User: The target is a glutaredoxin family protein from Aerococcus urinae, and the binder is an antibody Fv. Residues are numbered sequentially along each chain, with H: marking the heavy chain and L: the light chain.
Target sequence: MRKERWSMKKVIVYSKLSCPACLSVKSYIEGKGFEYIERDITVYEEEFLSLGYRSVPVIVIDGHEPIVGFNPIALEQALEGLENE
Starting Fv, the first template: VH: QVQLQESGPGLVKPSETLSLTCTVSGYSIISGHIWGWIRQPPGKGLEWIGSITHDGLTFYNPSLKTRVTISVDTSKNQFSLKLSSVTAADTAVYYCARLEYYESDYYLNSDYAFDIWGQGTMVTVSS VL: QSALTQPPSASGSPGQSVTISCTGTSSDIGEDQPVSWYQQHPGKAPKLMIYEDSKASSGVPDRFSGSKSGNTASLTVSGLQAEDEADYYCSSLGDALMQVFGGGTKLTVL

The predicted pose of the binder on its target:
């Protein structure tokens, strides 16, 4: 399998198991037709904490401030930005 | 002040569709939040029906999912509930409410709770 | 997919304290899921009292406090007053922000 790293914009979802809002965020992103990388915070703890947050979900989209929680307005705006770039 | 107000017919015949609208004033639906419907049969507890985002993503109670449609009309600052094939068991007070987000200091999971509720509207299903 | 269990009733005299419990599974309440509490007077809409287990919503008196231990959340009403007579519901989140409510507790002030 080959990854096309430099040809794709990244959507990263920091999540964990048993996370209701994480499920909602993933459904929203999928429903808009975007792919995302899921990072379980039990594996990515140091990276996650370096963002300055302690709860999930946190969504990092290239060129945008991190989005905390399931925030449909912020997600909509950030995902539209990816389409235009 | 933010206010939510339910409206719609208070009497619905069995097998027909219950249809309600929530009008939001003092706050724009597209400014944020998630919008929900909750019901309460007379003398009984609260039951979440479903919720919707400003751009139409819906979340439904699995026990009602096959009969529920929630929709939003941002131009009217309203969201609506339709419940099809009603029976006497659907007789209840129906509330609309705003779901607020709370970042947690203690838990890895974020919190959400309904911080503003409408007054409620009684819907009776009469055969 | 879970039910939150509350006692159907509770009572206390003016000035005393009353604690209402809300018990679920570890996935419903445990250390992972914040719990909220709602107060409902007869004929009125519910009012959010407590979120995140223990944080008071805007305008809620200090005599309302929440806590959690294991799979049980608790709402304590201290300095009990006549207007505290109401139904109280706990709530937590299920999958995809499904809202799960307890069966409710009728608090009587004697």
């Amino acid at each position: 399998m080959r990854k096309e790293r430099w040809s794709m914009k990244k959507v990263i979802v920091y999540s964990k198991l048993s996370c209701p809002a994480c499920l909602s965020v993933k459904s929203y992103i999928e429903g808009k037709g975007f792919e995302y990388i899921e990072r379980d915070i039990t594996v990515y703890e140091e990276e996650f904490l370096s963002l300055g947050y302690r709860s999930v979900p946190v969504i990092v989209i290239d060129g945008h401030e991190p989005i905390v929680g399931f925030n449909p307005i912020a997600l909509e705006q950030a995902l539209e930005g990816l389409e235009n770039e | 002040q933010v206010q939510l107000q339910e409206s719609g017919p208070g009497l619905v015949k069995p097998s027909e569709t219950l249809s309600l609208t929530c009008t939001v004033s003092g706050y724009s639906i597209i400014s944020g939040h998630i919008w929900g419907w909750i019901r309460q049969p007379p003398g009984k507890g609260l039951e979440w029906i479903g919720s919707i985002t400003h751009d139409g993503l819906t979340f439904y109670n699995p026990s009602l999912k096959t009969r529920v449609t929630i929709s939003v009309d941002t131009s009217k600052n309203q969201f609506s509930l339709k419940l099809s094939s009603v029976t006497a068991a659907d007789t209840a007070v129906y509330y609309c409410a705003r779901l607020e987000y709370y970042e947690s200091d203690y838990y890895l999971n974020s919190d959400y709770a309904f911080d503003i509720w409408g007054q409620g509207t009684m819907v009776t299903v009469s055969s | 997919q879970s039910a939150l269990t509350q006692p159907p009733s509770a009572s206390g005299s003016p000035g005393q304290s009353v604690t209402i419990s809300c018990t679920g599974t570890s996935s419903d309440i445990g250390e992972d899921q914040p719990v909220s509490w709602y107060q409902q007077h007869p004929g009125k809409a519910p009012k959010l009292m407590i979120y995140e287990d223990s944080k008071a919503s805007s305008g809620v008196p200090d005599r309302f406090s929440g806590s959690k231990s294991g799979n049980t959340a608790s709402l304590t009403v201290s300095g009990l007053q006549a207007e505290d007579e109401a139904d109280y519901y706990c709530s937590s989140l299920g999958d995809a922000l499904m809202q799960v409510f307890g069966g409710g507790t009728k608090l009587t002030v004697l």

Reply: Every structure and outcome here is computed, not measured: the effect of each replacement is inferred from how a structure prediction model rates the interface.

User: Round one is H:T53M + H:N109F. In the template, Thr53 in CDR-H2 packs against the target's Phe70 and Pro72. Asn109 in CDR-H3 hydrogen-bonds to the backbone of the target's Ser18 and lies against Cys19. Does the pair hurt or help binding to the target?

Reply: It hurts, by a large predicted margin, so the template stays as it was. The model can't place the altered binder reliably, so there are no new contacts to read for Met53 or Phe109. One possibility is that the longer methionine crowds a spot where threonine fits, but with two replacements made together, neither can be blamed yet.

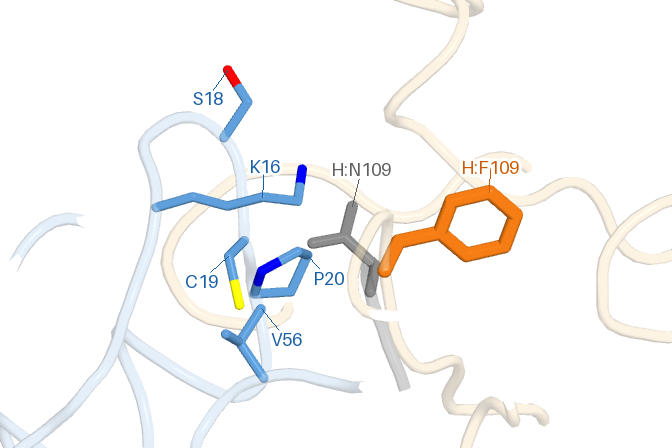
Close-up of H:N109F near the target's Lys16, Ser18, Cys19, Pro20 and Val56, with the old side chain in gray, the new one in orange and the target's residues in blue. Throughout, dashed lines are the polar contacts of just the one model drawn; the text goes by what most predictions agree on, which may be fewer bonds.

User: Now H:N109F alone, on the same template. Asn109 still has its hydrogen bond to the Ser18 backbone and its contact with Cys19. Is this variant predicted to bind the target more strongly?

Reply: Yes, it appears to bind more strongly, and Phe109 joins the template. Its ring packs against the target's Ser18, Cys19, Pro20 and Val56. Two contacts disappear elsewhere: the backbone pairing of H:Ser110 with Val56, and the packing of L:Gln33 on Pro20. The likely reason for the gain is that a large nonpolar ring covers more of this mostly greasy patch than asparagine can. It also points to Met53 as the likelier problem in the first round.

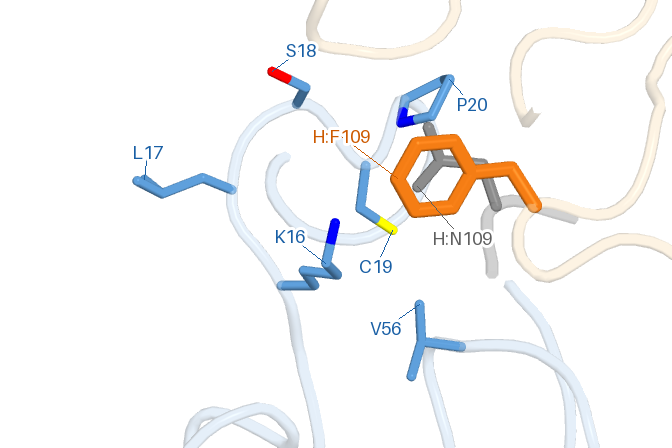
Close-up of H:N109F with the target's Lys16, Leu17, Ser18, Cys19, Pro20 and Val56.

User: Next, two replacements in CDR-L3: L:G94V + L:L97M. Gly94 only grazes the target's Pro20. Leu97 packs on Pro20, Ala21 and Ser24 and pairs with Pro20 backbone to backbone. If the template acquired both, which direction would binding move?

Reply: Downward, most likely; the prediction is plainly worse, and the template keeps Gly94 and Leu97. Val94 still only grazes Pro20, while Met97 packs on Ser24 and Phe70. The backbone hydrogen bonds from L:Ala96 and L:97 to Pro20 are both gone. Valine allows the chain less freedom than glycine, which may have shifted the loop, but the pair doesn't show which replacement is responsible.

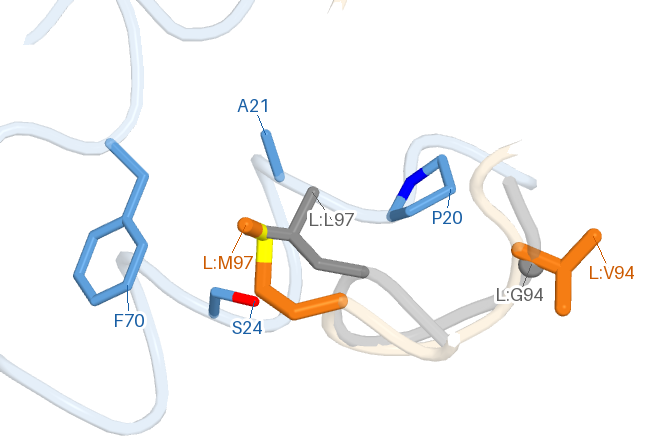
Close-up of L:G94V + L:L97M with the target's Pro20, Ala21, Ser24 and Phe70.

User: Back to CDR-H3 for H:F109Y + H:S110G. Phe109 packs on the target's Ser18, Cys19, Pro20 and Val56, and Ser110 lightly touches Ser55 and Val56. Is this harmful or helpful to the complex?

Reply: Harmful, and the predicted drop is large, so Phe109 and Ser110 remain. The model gives no dependable placement, and the new contacts can't be described. Glycine makes a chain more flexible, so the loop may hold its shape less well. That is only an inference, since the tyrosine arrived at the same time.

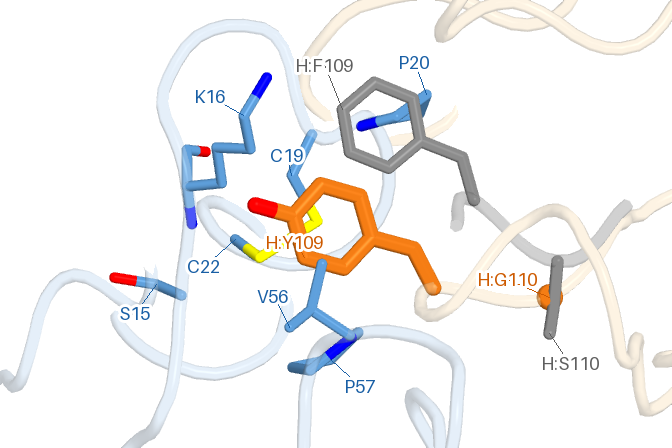
Close-up of H:F109Y + H:S110G, laid onto the earlier design's pose, with the target's Ser15, Lys16, Cys19, Pro20, Cys22, Val56 and Pro57.

User: One position earlier in that loop, H:L108P. Leu108 packs on the target's Lys16 and Val56, and its backbone hydrogen-bonds with the backbone of Val56. Does the replacement hurt or help?

Reply: Hurts, and by a lot in the prediction. Leu108 stays in the template. Again the modelled placement is too uncertain to list contacts. Proline has no backbone N–H and stiffens the chain, so it probably disturbs the pairing with Val56, besides removing leucine's side chain. As the only replacement in this round, it carries the whole loss.

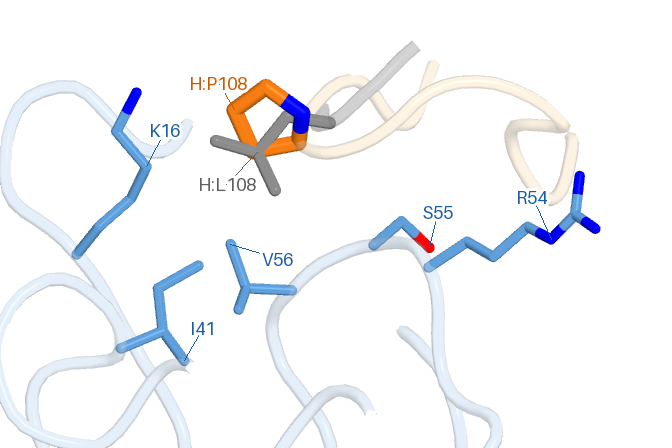
Close-up of H:L108P with the target's Lys16, Ile41, Arg54, Ser55 and Val56.

User: Now one replacement in each chain: H:S110P + L:L97S. Ser110 makes only light contact with the target's Ser55 and Val56. Leu97 packs on Pro20, Ala21 and Ser24 and holds its backbone link to Pro20. Is the variant predicted to bind more strongly?

Reply: No, it appears to bind much more weakly, and neither replacement is kept. The model doesn't settle on a pose, so what Pro110 and Ser97 would touch is unknown. Serine is small and polar, a poor substitute for leucine in a nonpolar contact, while proline could strain the heavy-chain loop. The round can't separate the two.

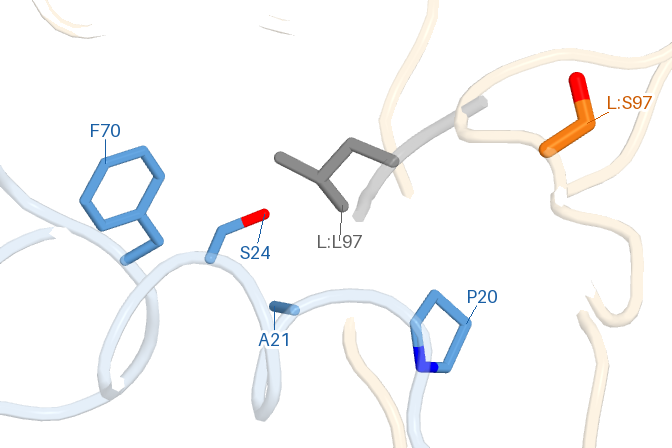
Close-up of L:L97S, laid onto the earlier design's pose, with the target's Pro20, Ala21, Ser24 and Phe70.

User: Next is H:I34F + H:F109Y. Ile34, in CDR-H1, packs on the target's Phe70 and Pro72. Phe109 still covers Ser18, Cys19, Pro20 and Val56. Which direction would binding move if the template took both?

Reply: Upward, most likely, and both enter the template. Phe34 rests on the same two residues, Phe70 and Pro72. Tyr109 keeps Cys19, Pro20 and Val56 but not Ser18. Nearby, H:His33 gains a hydrogen bond to the target's Asn71 and packs on Asn71 and Pro72. An aromatic ring at 34 plausibly suits the Phe70 surface better than isoleucine, though the credit is shared. Tyr109 is evidently tolerable here, which makes Gly110 the stronger suspect in the earlier pairing.

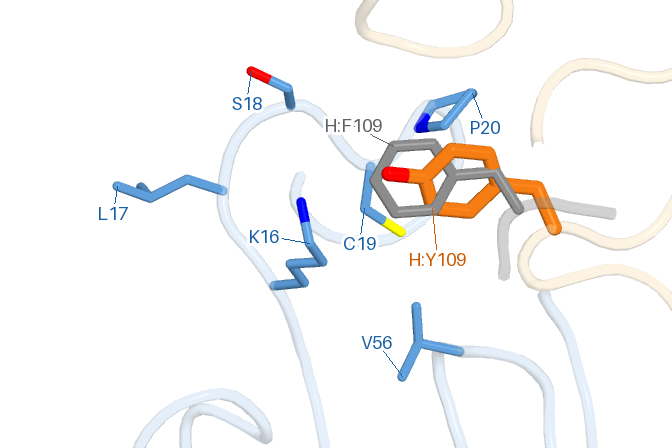
Close-up of H:F109Y with the target's Lys16, Leu17, Ser18, Cys19, Pro20 and Val56.

User: Then H:I30R + L:L97M. Ile30 in CDR-H1 just grazes the target's Ile73. Leu97 packs on Pro20, Ala21 and Phe70, with its backbone bonded to Pro20. Harmful or helpful to the complex?

Reply: Helpful, according to the prediction, so Arg30 and Met97 both carry forward. Arg30 forms a salt bridge with the target's Glu76. Met97 packs on Ala21 and Phe70, without the Pro20 contacts in this model. H:Tyr109 also gains a hydrogen bond to the backbone of Ser18. Opposite charges meeting at Glu76 are a likely contributor, but the replacements were made together. Methionine at 97 can at least sit in an improved design, despite the earlier setback alongside Val94.

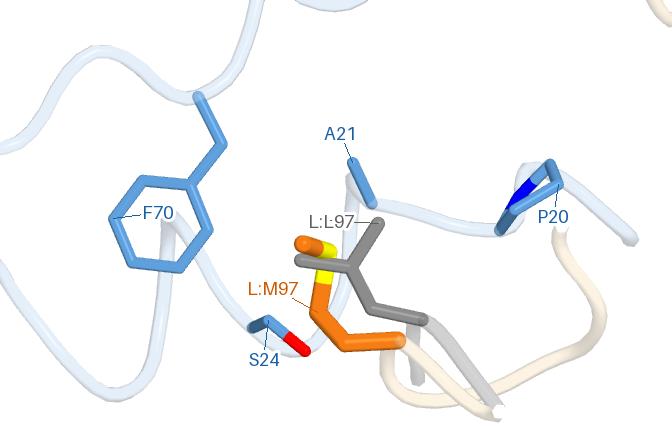
Close-up of L:L97M with the target's Pro20, Ala21, Ser24 and Phe70.

User: H:L108I + H:Y109F comes next. Leu108 packs on the target's Lys16 and Val56 and pairs with Val56 through the backbone. Tyr109 bonds to the Ser18 backbone and packs on Cys19, Pro20 and Val56. Does this hurt or help?

Reply: It hurts, with a large predicted loss, and the template is unchanged. Ile108 keeps its backbone pairing but packs on Lys16 and Ile41 instead of Val56. Phe109 keeps the packing and loses the hydrogen bond, as it has no hydroxyl. That lost bond may matter, yet phenylalanine served well at 109 in an earlier template, so the isoleucine may matter too.

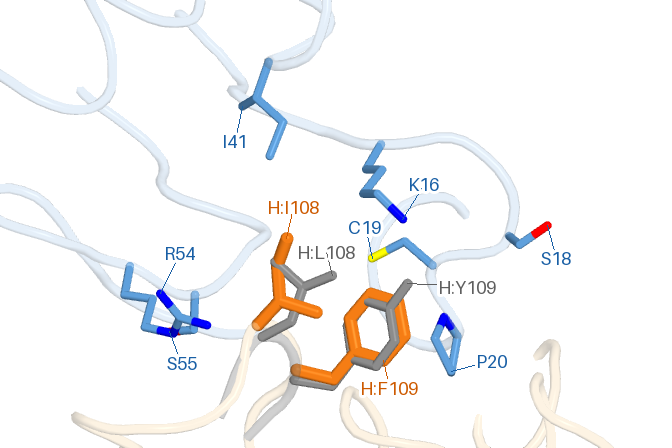
Close-up of H:L108I + H:Y109F with the target's Lys16, Ser18, Cys19, Pro20, Ile41, Arg54 and Ser55.

User: Now H:R30N + L:A96L. Arg30 holds the salt bridge with the target's Glu76, and Ala96, in CDR-L3, pairs with Pro20 backbone to backbone. Is this variant predicted to bind the target more strongly?

Reply: No, it appears to bind far more weakly, so Arg30 and Ala96 stay. Asn30 merely brushes Ile73. Leu96 packs on the target's Leu23 but loses the backbone bond to Pro20, and L:Met97 drops its contact with Ala21. Asparagine carries no charge to answer Glu76, which fits the loss, as does the disturbed light-chain loop. Their shares can't be told apart.

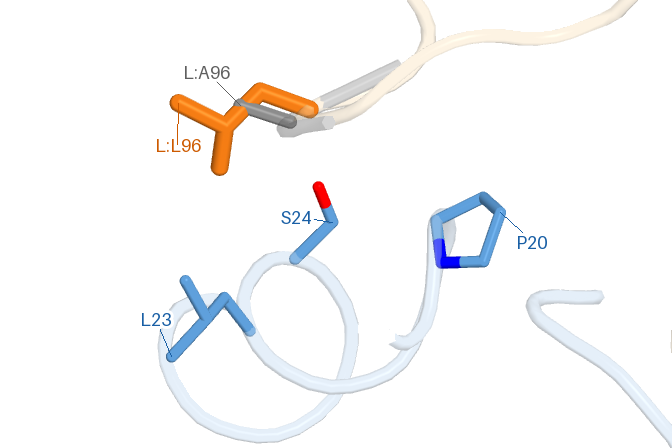
Close-up of L:A96L with the target's Pro20, Leu23 and Ser24.

User: Two tyrosines in CDR-H3 change next: H:Y101W + H:Y107W. Tyr101 hydrogen-bonds to the backbone of the target's Val68 and packs on Gly69 and Asn71. Tyr107 lies at the margin, near Arg54 and Ser55. If the template acquired both, where would binding go?

Reply: Downward, most likely, and a long way; both tyrosines are retained. Trp101 keeps only its packing on Asn71, and Trp107 stays as marginal as before. The backbone bond from H:Ser104 to Ser55 is also lost. Tryptophan is bulkier and lacks tyrosine's hydroxyl, a reasonable explanation for what goes missing at 101, though the replacements weren't tried separately.

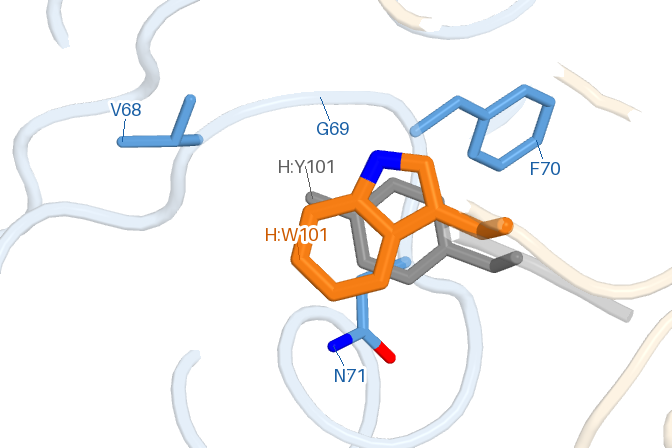
Close-up of H:Y101W with the target's Val68, Gly69, Phe70 and Asn71.

User: Consider H:F34L + H:H54Y. Phe34 packs on the target's Phe70 and Pro72. His54 in CDR-H2 packs on Pro72, Ile73 and Glu76 and hydrogen-bonds to Glu76. Harmful or helpful?

Reply: Harmful, with a large predicted drop, and the template keeps Phe34 and His54. Leu34 reaches only Phe70. Tyr54 preserves the Glu76 hydrogen bond and the Ile73 packing but leaves Pro72. H:Thr53 picks up Phe70, while H:His33 loses Ile73 and H:Tyr101 loses Asn71. Leucine is smaller than phenylalanine and not aromatic, so it may fill this site less well, but the tyrosine could share the blame.

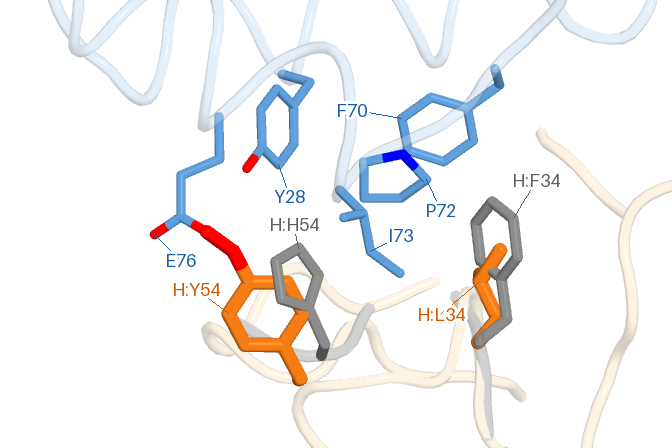
Close-up of H:F34L + H:H54Y with the target's Tyr28, Phe70, Pro72, Ile73 and Glu76.

User: L:A96E, on its own, returns to the light-chain loop. Ala96 contributes its backbone hydrogen bond with the target's Pro20. Does glutamate hurt or help?

Reply: Neither; the predicted strength is about the same, and the template keeps Ala96. Glu96 retains the backbone bond and adds packing on the target's Leu23. That contact brings no visible benefit, perhaps because a charged side chain gains little beside leucine.

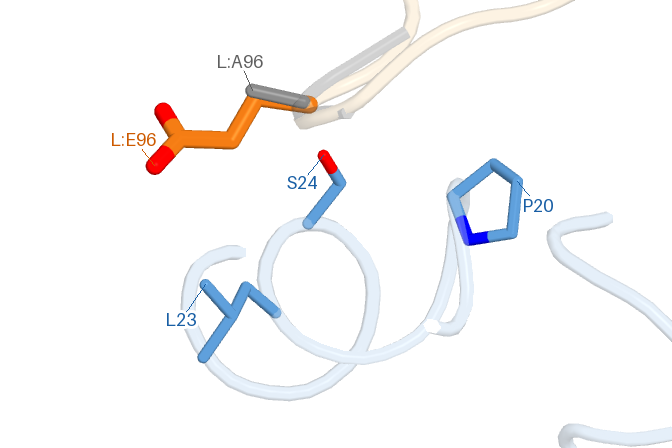
Close-up of L:A96E with the target's Pro20, Leu23 and Ser24.

User: Then H:F59Y + H:Y112W. Phe59 in CDR-H2 packs on the target's Ser24 and Phe70, and Tyr112 in CDR-H3 hydrogen-bonds to the backbone of Phe70. Is the variant predicted to bind more strongly?

Reply: No, it appears to bind far more weakly, and neither replacement is adopted. The modelled pose isn't reliable enough to report contacts. Tryptophan lacks the hydroxyl that tyrosine uses at 112, so that bond probably can't be kept in the same form. The change at 59 may contribute as well.

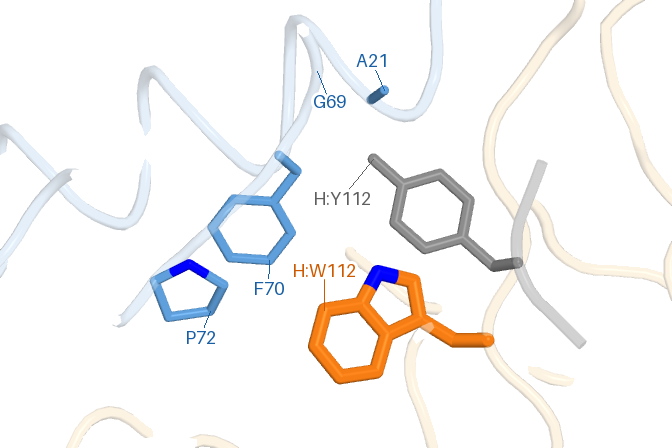
Close-up of H:Y112W with the target's Ala21, Gly69, Phe70 and Pro72.

User: L:D95S is another single replacement in CDR-L3. Asp95 sits close to the target's Ser18 and Pro20 with little real contact. Which direction would binding move?

Reply: Downward, most likely: a plain predicted loss, so Asp95 remains. Ser95 actually packs on Pro20, but L:Leu93 and H:Tyr109 both lose their packing there, and H:Ser104 loses its backbone bond to Ser55. Those losses fit the result. Why serine would cause them isn't clear from the contacts.

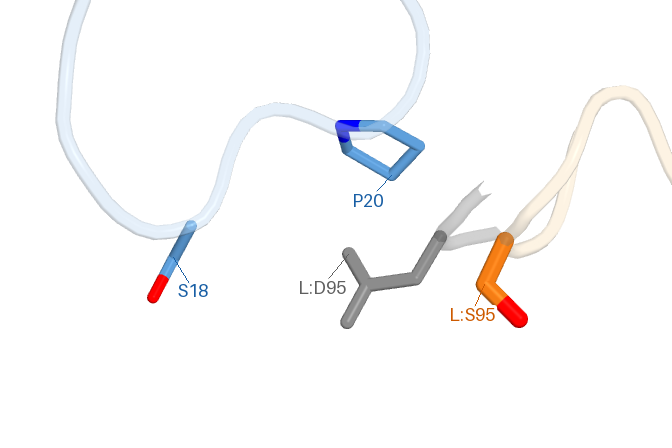
Close-up of L:D95S with the target's Ser18 and Pro20.

User: H:L57F + H:E103P is next. Leu57 in CDR-H2 packs on the target's Tyr28, and Glu103 in CDR-H3 packs on Val68. Harmful or helpful to the complex?

Reply: Helpful, in the prediction, and both become part of the template. Phe57 packs on Ser27 as well as Tyr28, whereas Pro103 has no lasting contact with the target. H:Asp55 now also packs on Glu76, and H:Tyr112 on Phe70. The broader aromatic side chain at 57 is a plausible source of the gain, but proline's part in it is unresolved.

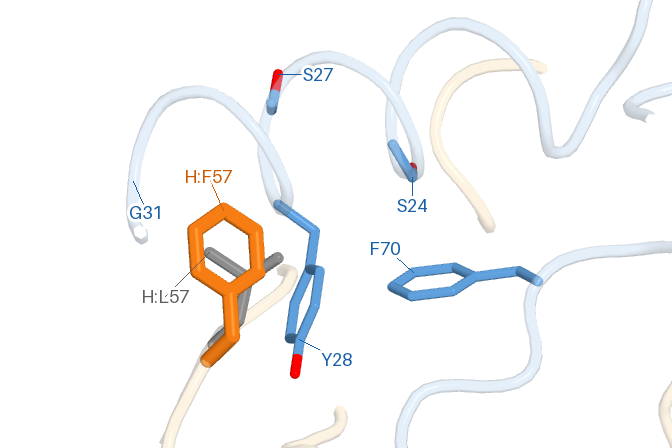
Close-up of H:L57F with the target's Ser24, Ser27, Tyr28, Gly31 and Phe70.

User: And H:D105R? Asp105, in CDR-H3, barely meets the target's Arg54. Does it hurt or help?

Reply: Neither; predicted binding is about level, and the template keeps Asp105. Arg105 makes only slight contact with Gly52, Tyr53 and Arg54. The position seems too peripheral for even a reversal of charge to count for much.

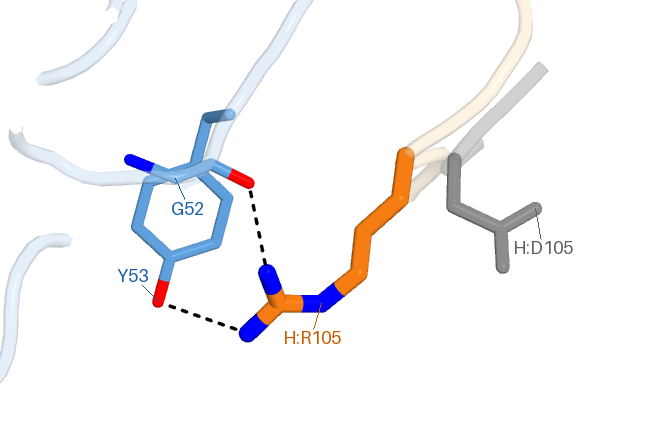
Close-up of H:D105R with the target's Gly52 and Tyr53.

User: Which design stands at the end, and how does it compare with the start?

Reply: The template from the H:L57F + H:E103P round is the overall best, and it is predicted to bind far better than the start. It carries H:I30R, H:I34F, H:L57F, H:E103P, H:N109Y and L:L97M. Whether it really binds is unknown.
Final design: VH: QVQLQESGPGLVKPSETLSLTCTVSGYSIRSGHFWGWIRQPPGKGLEWIGSITHDGFTFYNPSLKTRVTISVDTSKNQFSLKLSSVTAADTAVYYCARLEYYPSDYYLYSDYAFDIWGQGTMVTVSS VL: QSALTQPPSASGSPGQSVTISCTGTSSDIGEDQPVSWYQQHPGKAPKLMIYEDSKASSGVPDRFSGSKSGNTASLTVSGLQAEDEADYYCSSLGDAMMQVFGGGTKLTVL

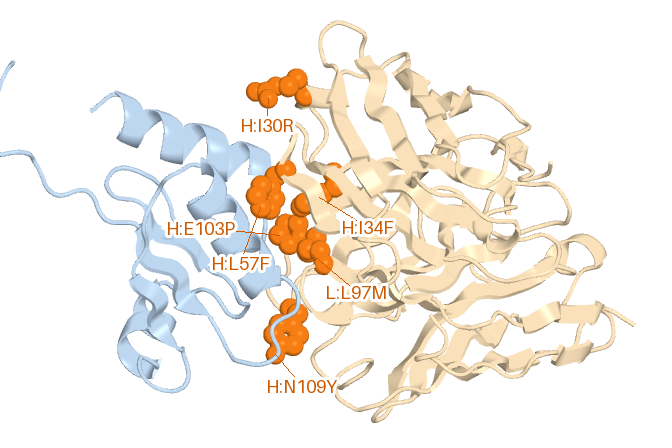
The whole final complex, with the target in pale blue, the binder in pale orange and the side chains that differ from the start as orange spheres.

User: What does this target want from a binder?

Reply: The predictions favor aromatic side chains around the target's Phe70 and Pro72: phenylalanine at H:34 and H:59, and tyrosine at H:112, which also bonds to Phe70's backbone. Phenylalanine at H:57 extends this cover to Ser27 and Tyr28. H:Thr53 is best left alone, since methionine there is the likely culprit in the first round.

At the Cys19, Pro20 and Val56 patch, H:109 wants a large aromatic ring. Phenylalanine beats asparagine by itself, and tyrosine can add a bond to Ser18's backbone. Beside it, leucine at H:108 is favored; proline alone is badly disruptive, and isoleucine appears only in a losing pair. Glycine and proline at H:110 also come only in losing pairs, so serine is the safer choice.

Charge and polarity matter around Glu76, where H:Arg30 and H:His54 both engage. H:Asp55 meets Tyr28 and Lys32, though no replacement tests it. H:Tyr101 is worth keeping for its bond to Val68's backbone.

In the light chain, the loop's backbone bonds to Pro20 deserve protection. Position 96 accepts alanine or glutamate, while leucine there is doubtful. At 97 a nonpolar side chain looks preferable to serine, and methionine's result depends on what accompanies it. Aspartate at 95 is favored over serine. By contrast, H:105 offers little leverage. Above all, the predictions favor avoiding changes that unsettle CDR-H3, even when the replaced residue touches little itself.